# Mutating an antibody Fv against a SpoVG family protein

The binder covered a mixed surface of strands, loops and a little helix on a SpoVG family protein from Clostridium tyrobutyricum. Many of the side chains there were lysines and arginines, with hydrophobic and acidic residues among them.

Target sequence: MEISNIRIVKRQPVGDRPSKLLAFASVIIDGGIAIHDIRIIRGDKELFLAFPIRVRKNGTRADIVHPINTETRNLLTKAIIDKFREETNEEIASSSGVTSE

Starting Fv: VH: EVQLVESGGDLVKPGGSLKLSCAASGFTISNYWMSWVRQTPDKRLEWVATIDDDGDNTYYPDSVKGRFTISRDNAKNTLYLQMSSLKSEDSAMYYCARPGEDLFAVLEYWGQGTLVTVSA VL: DIVMTQSPSSLTVTAGEKVTMSCTSSQSFDPFHGNGQLVTWYQQKPGQPPKVLIYWASQRESGVPDRFTGSGSGTDFTLTISSVQAEDLAVYYCQNTYQLPVTFGGGTKLELK

Folding the sequences together gives this model.
Amino acid sequence: MEISNIRIVKRQPVGDRPSKLLAFASVIIDGGIAIHDIRIIRGDKELFLAFPIRVRKNGTRADIVHPINTETRNLLTKAIIDKFREETNEEIASSSGVTSE
Amino acid sequence: EVQLVESGGDLVKPGGSLKLSCAASGFTISNYWMSWVRQTPDKRLEWVATIDDDGDNTYYPDSVKGRFTISRDNAKNTLYLQMSSLKSEDSAMYYCARPGEDLFAVLEYWGQGTLVTVSA
Amino acid sequence: DIVMTQSPSSLTVTAGEKVTMSCTSSQSFDPFHGNGQLVTWYQQKPGQPPKVLIYWASQRESGVPDRFTGSGSGTDFTLTISSVQAEDLAVYYCQNTYQLPVTFGGGTKLELK
């Protein structure tokens, strides 16, 4: 699986509290499928991804697109998070340790 | 800083009506889904209503559907809960709650609550 | 609806002890289904509203001490306090944050001797 055209849109902070949502990502899979609206989330000790969902009219959740195995999830996570770090030029672990306390 | 202040809790008779308000400050509610959650006297937490950021979609559990209406006034930065046909089991502390920006239904901010008592 | 079942309903312990409480969901949260384990733990101290302690089963909210650990997968989730402090006196709730209707467990009350 080839991941290309990773685009990061950084989110502006809202209010006084550090936001867990850092950015949105878009990618192209195998040169043929675009995925939009992947969220980059600040976790307790690391960054992770939240994949697009839709809330149905009855309140239940519908997944739009997501990895279905660990290998694929790790591949997408590494590619997107590496791109995010390159663009922000920041030490996420140091920032996460300060804000999570 | 984010603050949520509920008001409008009162003692009402069964079958009565009441409108709760939640004044938000430190953020703009038009950017967020908003919820009401109640805590009954036995300390159980029950979700009551959710409204999306522009007000197009509302969600209720069966226990209040048809009797309660969540609404928002984004210009006043205020959330509402209109309650009608009140029953004794509706007696609770009613909390206004906001989810995180990045998290579905995780209720990161809560007000102090407003007490509703339904008694004959 | 997803039913969240907590046990025990109460615990009485001495400060410094390790505490574990459980939350079981009626529906499995597959770690590869969408965004994974959407279970939240709340702490409610006397006279206060609930506050988020752990989100996504294992992620500590900002300002939550390291002694609090969330874990679990599928249907079985736990909250562990490695060394209970006096300020941890509270009721702890788990919540399905997977979908609407959101549902809460019945709570676990932590008391200190």
């Amino acid at each position: 699986m080839e991941i290309s055209n990773i685009r990061i849109v950084k989110r502006q902070p809202v209010g006084d509290r550090p936001s867990k949502l850092l950015a949105f990502a878009s990618v192209i899979i195998d040169g043929g499928i675009a995925i939009h609206d992947i969220r980059i989330i600040r976790g307790d000790k690391e960054l992770f991804l939240a994949f697009p969902i839709r809330v149905r009219k009855n309140g239940t959740r519908a997944d739009i697109v997501h990895p279905i195995n660990t290998e694929t999830r790790n591949l997408l996570t590494k590619a997107i998070i590496d791109k995010f770090r390159e663009e922000t030029n920041e030490e996420i672990a140091s920032s996460s340790g300060v804000t999570s306390e | 800083e984010v603050q949520l202040v509920e008001s409008g809790g009162d003692l009402v008779k069964p079958g009565g009506s009441l409108k709760l308000s939640c004044a938000a400050s430190g953020f703009t509610i038009s950017n967020y889904w908003m919820s009401w959650v109640r805590q009954t006297p036995d300390k159980r937490l029950e979700w009551v209503a959710t409204i999306d950021d522009d007000g197009d979609n509302t969600y209720y559990p069966d226990s209040v559907k048809g009797r309660f209406t969540i609404s928002r006034d984004n210009a006043k930065n205020t959330l509402y809960l209109q309650m009608s046909s009140l029953k004794s089991e509706d007696s609770a502390m009613y909390y206004c709650a906001r989810p995180g920006e990045d998290l579905f239904a995780v209720l990161e901010y809560w007000g102090q609550g407003t007490l509703v008592t339904v008694s004959a | 609806d997803i039913v969240m079942t907590q046990s025990p309903s109460s615990l009485t312990v001495t400060a410094g002890e390790k505490v574990t409480m459980s939350c079981t969901s009626s529906q499995s949260f597959d770690p590869f289904h969408g965004n994974g384990q959407l279970v939240t733990w709340y702490q409610q101290k006397p006279g206060q509203p609930p506050k988020v302690l752990i989100y996504w089963a294992s992620q500590r909210e900002s300002g939550v001490p390291d002694r609090f650990t969330g874990s679990g997968s599928g249907t079985d989730f736990t909250l562990t306090i490695s060394s209970v402090q006096a300020e941890d006196l509270a009721v702890y709730y788990c919540q399905n944050t997977y979908q609407l209707p959101v549902t809460f467990g019945g709570g676990t009350k932590l008391e200190l001797k």

Residues were numbered sequentially along each chain, without an antibody numbering scheme. All structures and outcomes came from computed predictions, and none was measured. Each trial was built on, and compared with, the best design so far, called the working design.

## Trial 1: heavy-chain D102Q, light-chain F32Y/Y55Q/L100N

Set against the starting design, heavy-chain D102Q with light-chain F32Y/Y55Q/L100N was predicted to bind far more weakly. No reliable pose emerged. Originally, heavy-chain D102 lay against target K20, L21 and I41, while light-chain F32, Y55 and L100 met target I68–T70, K20 and G59, respectively. Shedding hydrophobic surface at positions 55 and 100 may have hurt, but no single cause could be assigned.

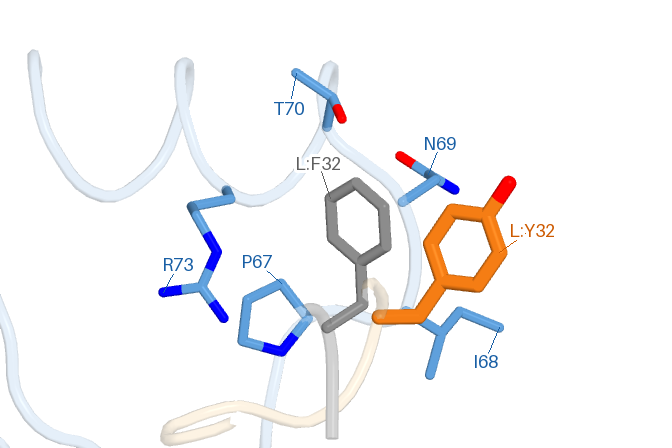
Light-chain F32Y near target P67–T70 and R73, with the old side chain gray, the new one orange and target residues blue. The close-ups each come from a single predicted structure, whose polar contacts are dashed; only those that persist from model to model count as bonds in the text.

## Trial 2: light-chain E61Y

Light-chain E61Y likely made the Fv a much looser binder. The glutamate, in CDR-L2, had formed a salt bridge with target K20, and the variant could not be placed with confidence. Tyrosine is bulkier and uncharged, so this lone mutation suggested that the lysine needed an acidic partner here.

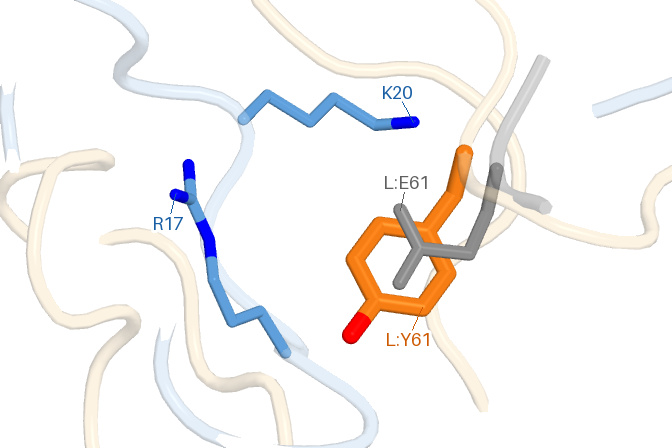
Light-chain E61Y near target R17 and K20.

## Trial 3: heavy-chain E101R/E108D, light-chain G34S/R60K

Heavy-chain E101R/E108D with light-chain G34S/R60K merited a look because it severely impaired predicted binding. The pose became uncertain. Three salt bridges were at stake: heavy-chain E101 and E108 with target R11 and K20, and light-chain R60 with target D44. Light-chain G34 had only grazed the target. Reversing the charge opposite R11 was a plausible, though unisolated, cause.

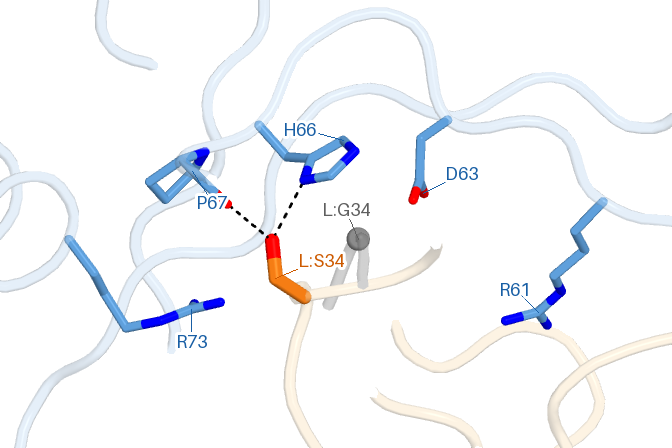
Light-chain G34S near target R61, D63, H66 and R73.

## Trial 4: heavy-chain L103V, light-chain G36A/Q59F/L100P

The reading on heavy-chain L103V with light-chain G36A/Q59F/L100P was a large predicted loss of affinity. No dependable complex was modelled. Heavy-chain L103 had rested on target K20, and light-chain G36 had no stable contact. Light-chain Q59 and L100 had hydrogen-bonded to the backbone of target D44 and G59. Phenylalanine has no side-chain donor and proline no backbone NH, so both bonds may have suffered.

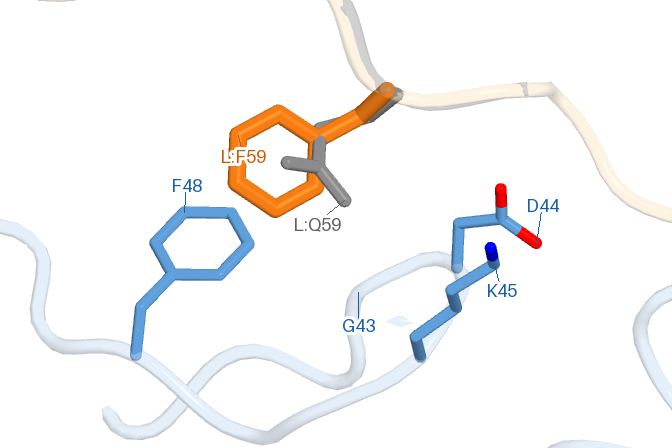
Light-chain Q59F, superimposed on the earlier design's pose, near target G43–K45 and F48.

## Trial 5: heavy-chain A105F

The predicted effect of heavy-chain A105F on binding was favorable, and it entered the working design. This CDR-H3 alanine had made no lasting contact. Phenylalanine just brushed target V55, while heavy-chain D102 lost touch with target I41. The ring may have extended a hydrophobic patch or steadied the loop, but so light a contact hardly explained the gain.

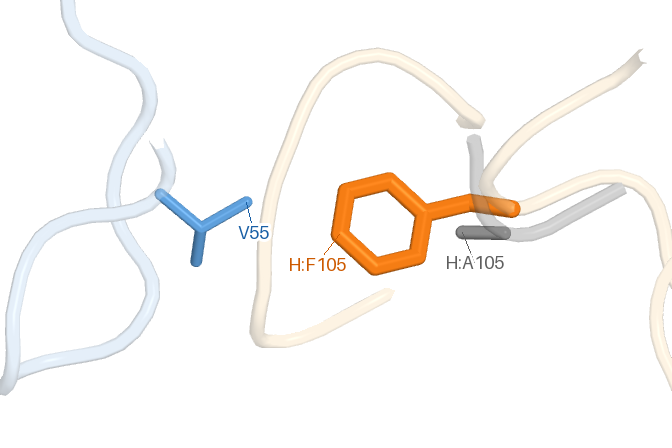
Heavy-chain A105F near target V55.

## Trial 6: heavy-chain D52N/R98F, light-chain F32N/Q59N

The computed outcome for heavy-chain D52N/R98F with light-chain F32N/Q59N was a gain over the working design, and all four were carried forward. Light-chain N32 exchanged phenylalanine's broad packing on target I68–T70 for closer focus on T70, including a hydrogen bond, a pairing suited to an amide and a hydroxyl. Light-chain N59 kept the bond to target D44's backbone and packed against G43 instead of F48.

Neither heavy-chain site made steady contact, although heavy-chain L103 gained packing on target I41. The credit belonged to the set.

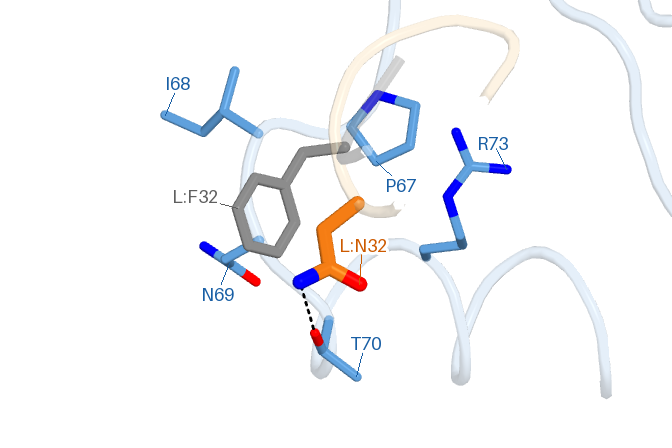
Light-chain F32N near target P67–T70 and R73.

## Trial 7: heavy-chain N57D

Set against the working design, heavy-chain N57D was indistinguishable in predicted binding and was not kept. Neither residue at this CDR-H2 position engaged the target, so the added charge apparently found no partner.

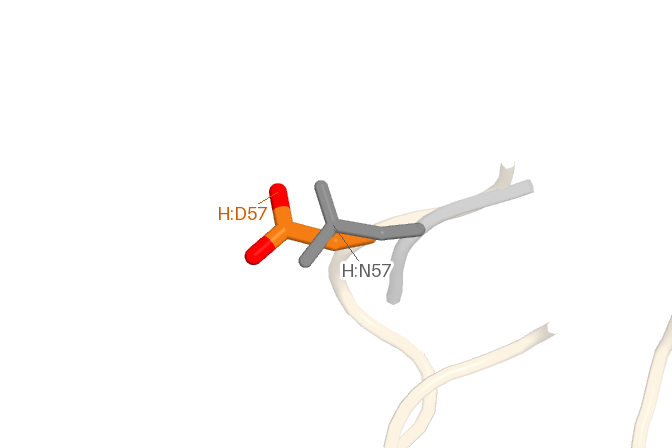
Heavy-chain N57D, with no target residue close enough to draw.

## Trial 8: heavy-chain D102P, light-chain G36N/L38I/Y98R

Heavy-chain D102P with light-chain G36N/L38I/Y98R likely made a looser binder. Proline removed a salt bridge that heavy-chain D102 had by then formed with target R39, and light-chain positions 36 and 38 lost faint contacts. Light-chain R98 paired with target D63 but placed a positive charge beside target R61, where tyrosine had packed without one. Repulsion may have offset the new bridge.

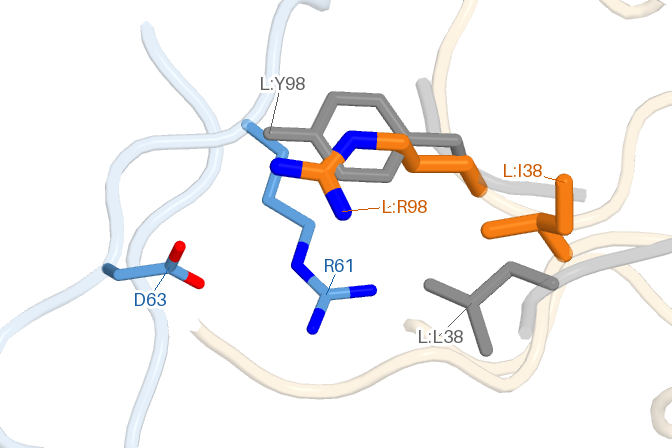
Light-chain Y98R/L38I near target R61 and D63.

## Trial 9: light-chain L38P

Light-chain L38P was worth examining because it left predicted binding about the same. Proline gave up leucine's marginal contact with target R61, which apparently mattered little, while heavy-chain D102 gained a hydrogen bond to target S19. The working design stayed unchanged.

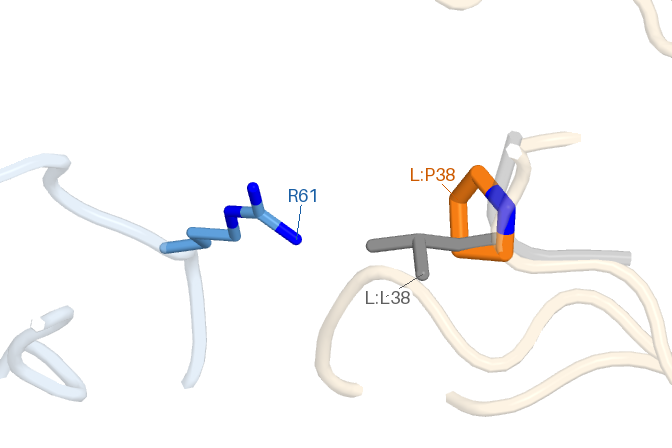
Light-chain L38P near target R61.

## Trial 10: heavy-chain Y32W/G100A, light-chain R60K/L100I

The reading on heavy-chain Y32W/G100A with light-chain R60K/L100I was a probable loss of affinity. Heavy-chain W32 still met target V14, light-chain K60 still paired with target D44, and light-chain I100 still bonded to target G59. Heavy-chain position 100 remained out of contact. Elsewhere, however, heavy-chain Y59 lost its packing on target V55 and K57, suggesting that even conservative mutations could shift the fit.

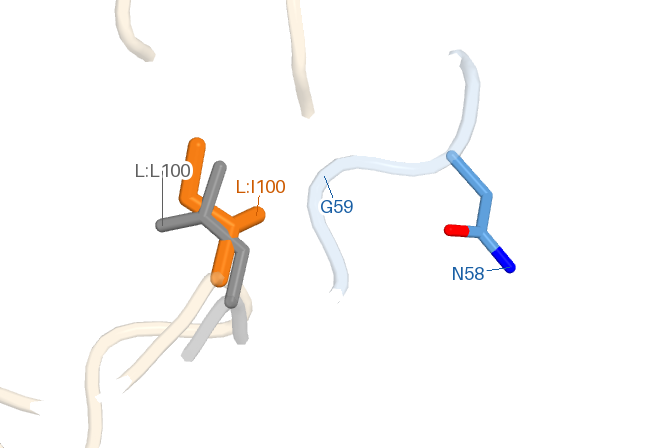
Light-chain L100I near target N58 and G59.

## Trial 11: heavy-chain Y59F, light-chain N35L/S58R/L100E

The modelled effect of heavy-chain Y59F with light-chain N35L/S58R/L100E was detrimental. Heavy-chain F59 touched only target G59, whereas tyrosine had also covered V55, K57 and N58. Light-chain L35 gave up a hydrogen bond to target F51's backbone, and light-chain R58 made no steady contact. Light-chain E100 gained a salt bridge with target R61 but lost the backbone bond to G59.

Light-chain Y55 and N59 also lost their bonds to the target backbone. One new charge pair apparently could not repay these losses.

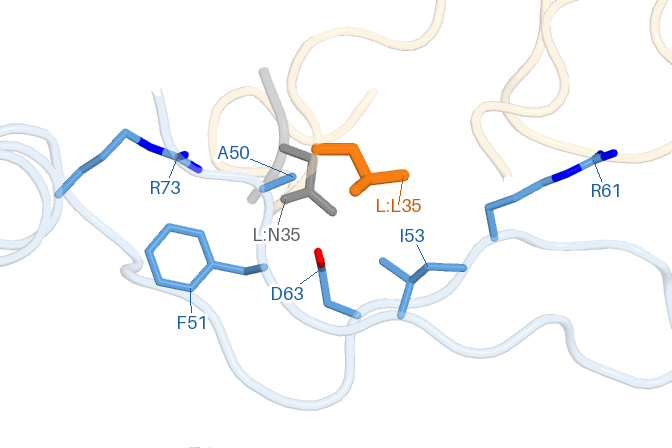
Light-chain N35L near target A50, F51 and I53.

## Trial 12: heavy-chain D102G, light-chain N35G/L38P/V102L

The predicted outcome for heavy-chain D102G with light-chain N35G/L38P/V102L was a gain, and this variant became the working design. The glycines surrendered heavy-chain D102's salt bridge with target R39 and light-chain N35's hydrogen bond to target F51. Light-chain P38 and L102 made no steady contact.

Meanwhile, heavy-chain E101 and F104 gained packing on target L21 and V55, and light-chain N32 on target N69. Glycine's small size and flexibility may have let the loops settle, although no mutation could be credited individually. L38P alone had been neutral.

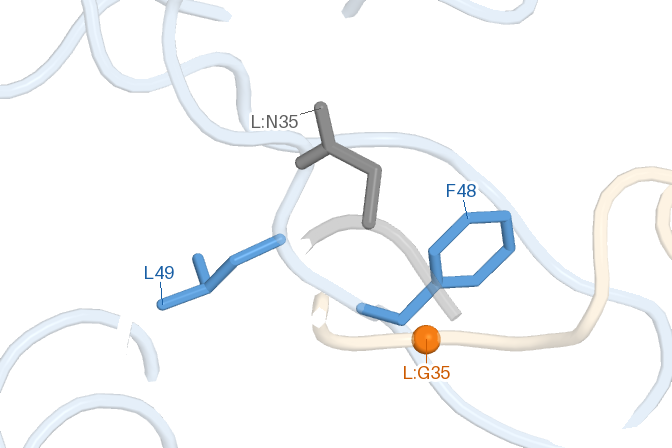
Light-chain N35G, with the old binder superimposed on the new pose, near target F48 and L49.

## Trial 13: heavy-chain G102K

Set against the working design, heavy-chain G102K was inferior in predicted binding. Glycine had only skimmed target L21, R39 and I41. Lysine made a backbone hydrogen bond with R39 but brought its charge close to target R11, and heavy-chain E101 and F104 lost their recently gained packing. Repulsion and bulk were both plausible causes.

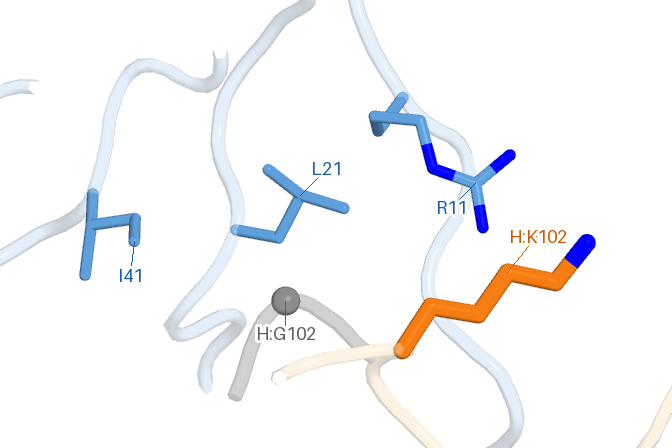
Heavy-chain G102K near target R11, L21 and I41.

## Trial 14: heavy-chain Y59D/E108S, light-chain D30Y/Y98F

Heavy-chain Y59D/E108S with light-chain D30Y/Y98F likely made a far looser binder. Its pose was unresolved. The mutations removed heavy-chain Y59's ring from target V55 and K57–G59, and heavy-chain E108's charge from target K20. Either could have outweighed the changes at light-chain D30, which had grazed target H66, and Y98, which had rested on target R61.

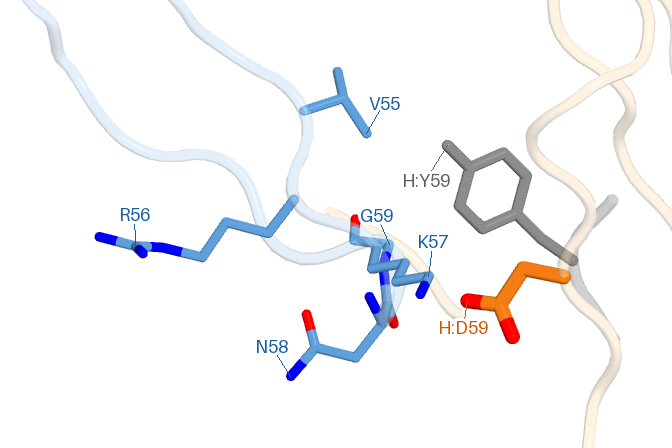
Heavy-chain Y59D near target V55–G59.

## Trial 15: heavy-chain G26S/L103R/F105H, light-chain N59D

Heavy-chain G26S/L103R/F105H with light-chain N59D deserved attention because it sharply impaired predicted binding. No trustworthy pose remained. Heavy-chain G26 had been out of contact, but L103 had packed on target K20 and I41, and F105 had brushed V55. Arginine beside target K20 and aspartate beside target D44 could each have introduced repulsion, while histidine made position 105 more polar.

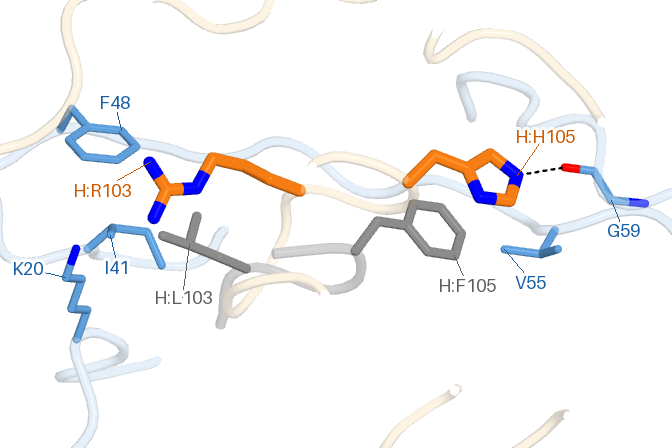
Heavy-chain L103R/F105H near target K20, I41 and V55.

## Trial 16: heavy-chain Y59D, light-chain G35I/N59K/E61S

The reading on heavy-chain Y59D with light-chain G35I/N59K/E61S was a large predicted loss of affinity. The complex could not be modelled confidently. Heavy-chain Y59 again lost its ring, light-chain I35 added bulk near target F48 and L49, and light-chain K59 replaced the amide bonded to target D44. Light-chain E61S removed the charge facing target K20, consistent with trial 2 but not isolated here.

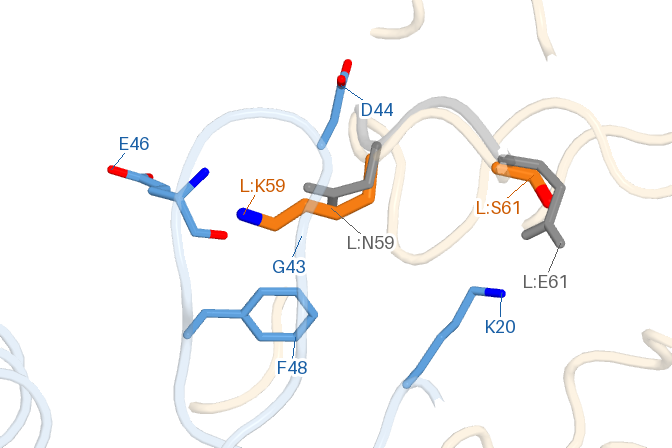
Light-chain N59K/E61S, superimposed on the earlier design's pose, near target K20, G43, D44 and F48.

## The resulting design

The best design came from trial 12 and carried heavy-chain D52N/R98F/D102G/A105F and light-chain F32N/N35G/L38P/Q59N/V102L. It had a confidently modelled interface and was predicted to bind far better than the starting Fv.

Final Fv: VH: EVQLVESGGDLVKPGGSLKLSCAASGFTISNYWMSWVRQTPDKRLEWVATINDDGDNTYYPDSVKGRFTISRDNAKNTLYLQMSSLKSEDSAMYYCAFPGEGLFFVLEYWGQGTLVTVSA VL: DIVMTQSPSSLTVTAGEKVTMSCTSSQSFDPNHGGGQPVTWYQQKPGQPPKVLIYWASNRESGVPDRFTGSGSGTDFTLTISSVQAEDLAVYYCQNTYQLPLTFGGGTKLELK

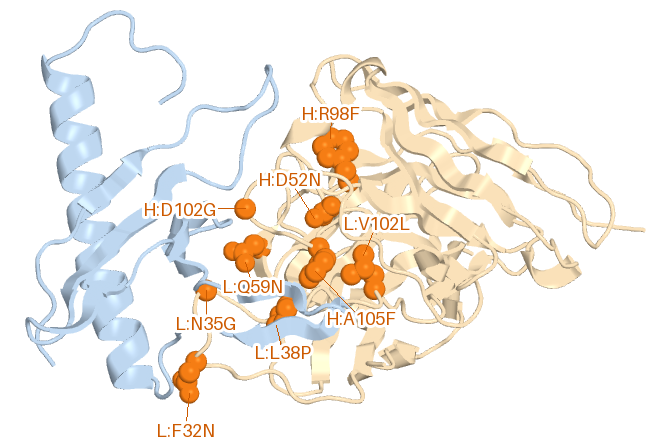
The final complex, with the target pale blue, the binder pale orange and side chains differing from the start as orange spheres.

## What the target wanted from a binder

The predictions favored acidic partners for the target's basic patch: light-chain E61 and heavy-chain E108 for K20, and heavy-chain E101 for R11. Of these, only E61 was tested alone. Light-chain R60 supplied the opposite charge for target D44.

They also favored aromatic cover around target V55, from heavy-chain W33, Y59, F104 and F105, and a leucine at heavy-chain 103 against target K20 and I41. Light-chain Y55, W56 and Y98 packed on target F48 or R61. Hydrogen bonds came from small amides at light-chain 32 and 59, reaching target T70 and D44, and from the backbone of light-chain L100, reaching target G59. Glycine was accommodated at heavy-chain 102 and light-chain 35.

The predictions argued against removing target K20's acidic partners or placing positive charge near target R11. More tentatively, since the evidence came from grouped mutations, they disfavored replacing heavy-chain Y59 or light-chain L100, and adding salt bridges at the expense of the surrounding fit.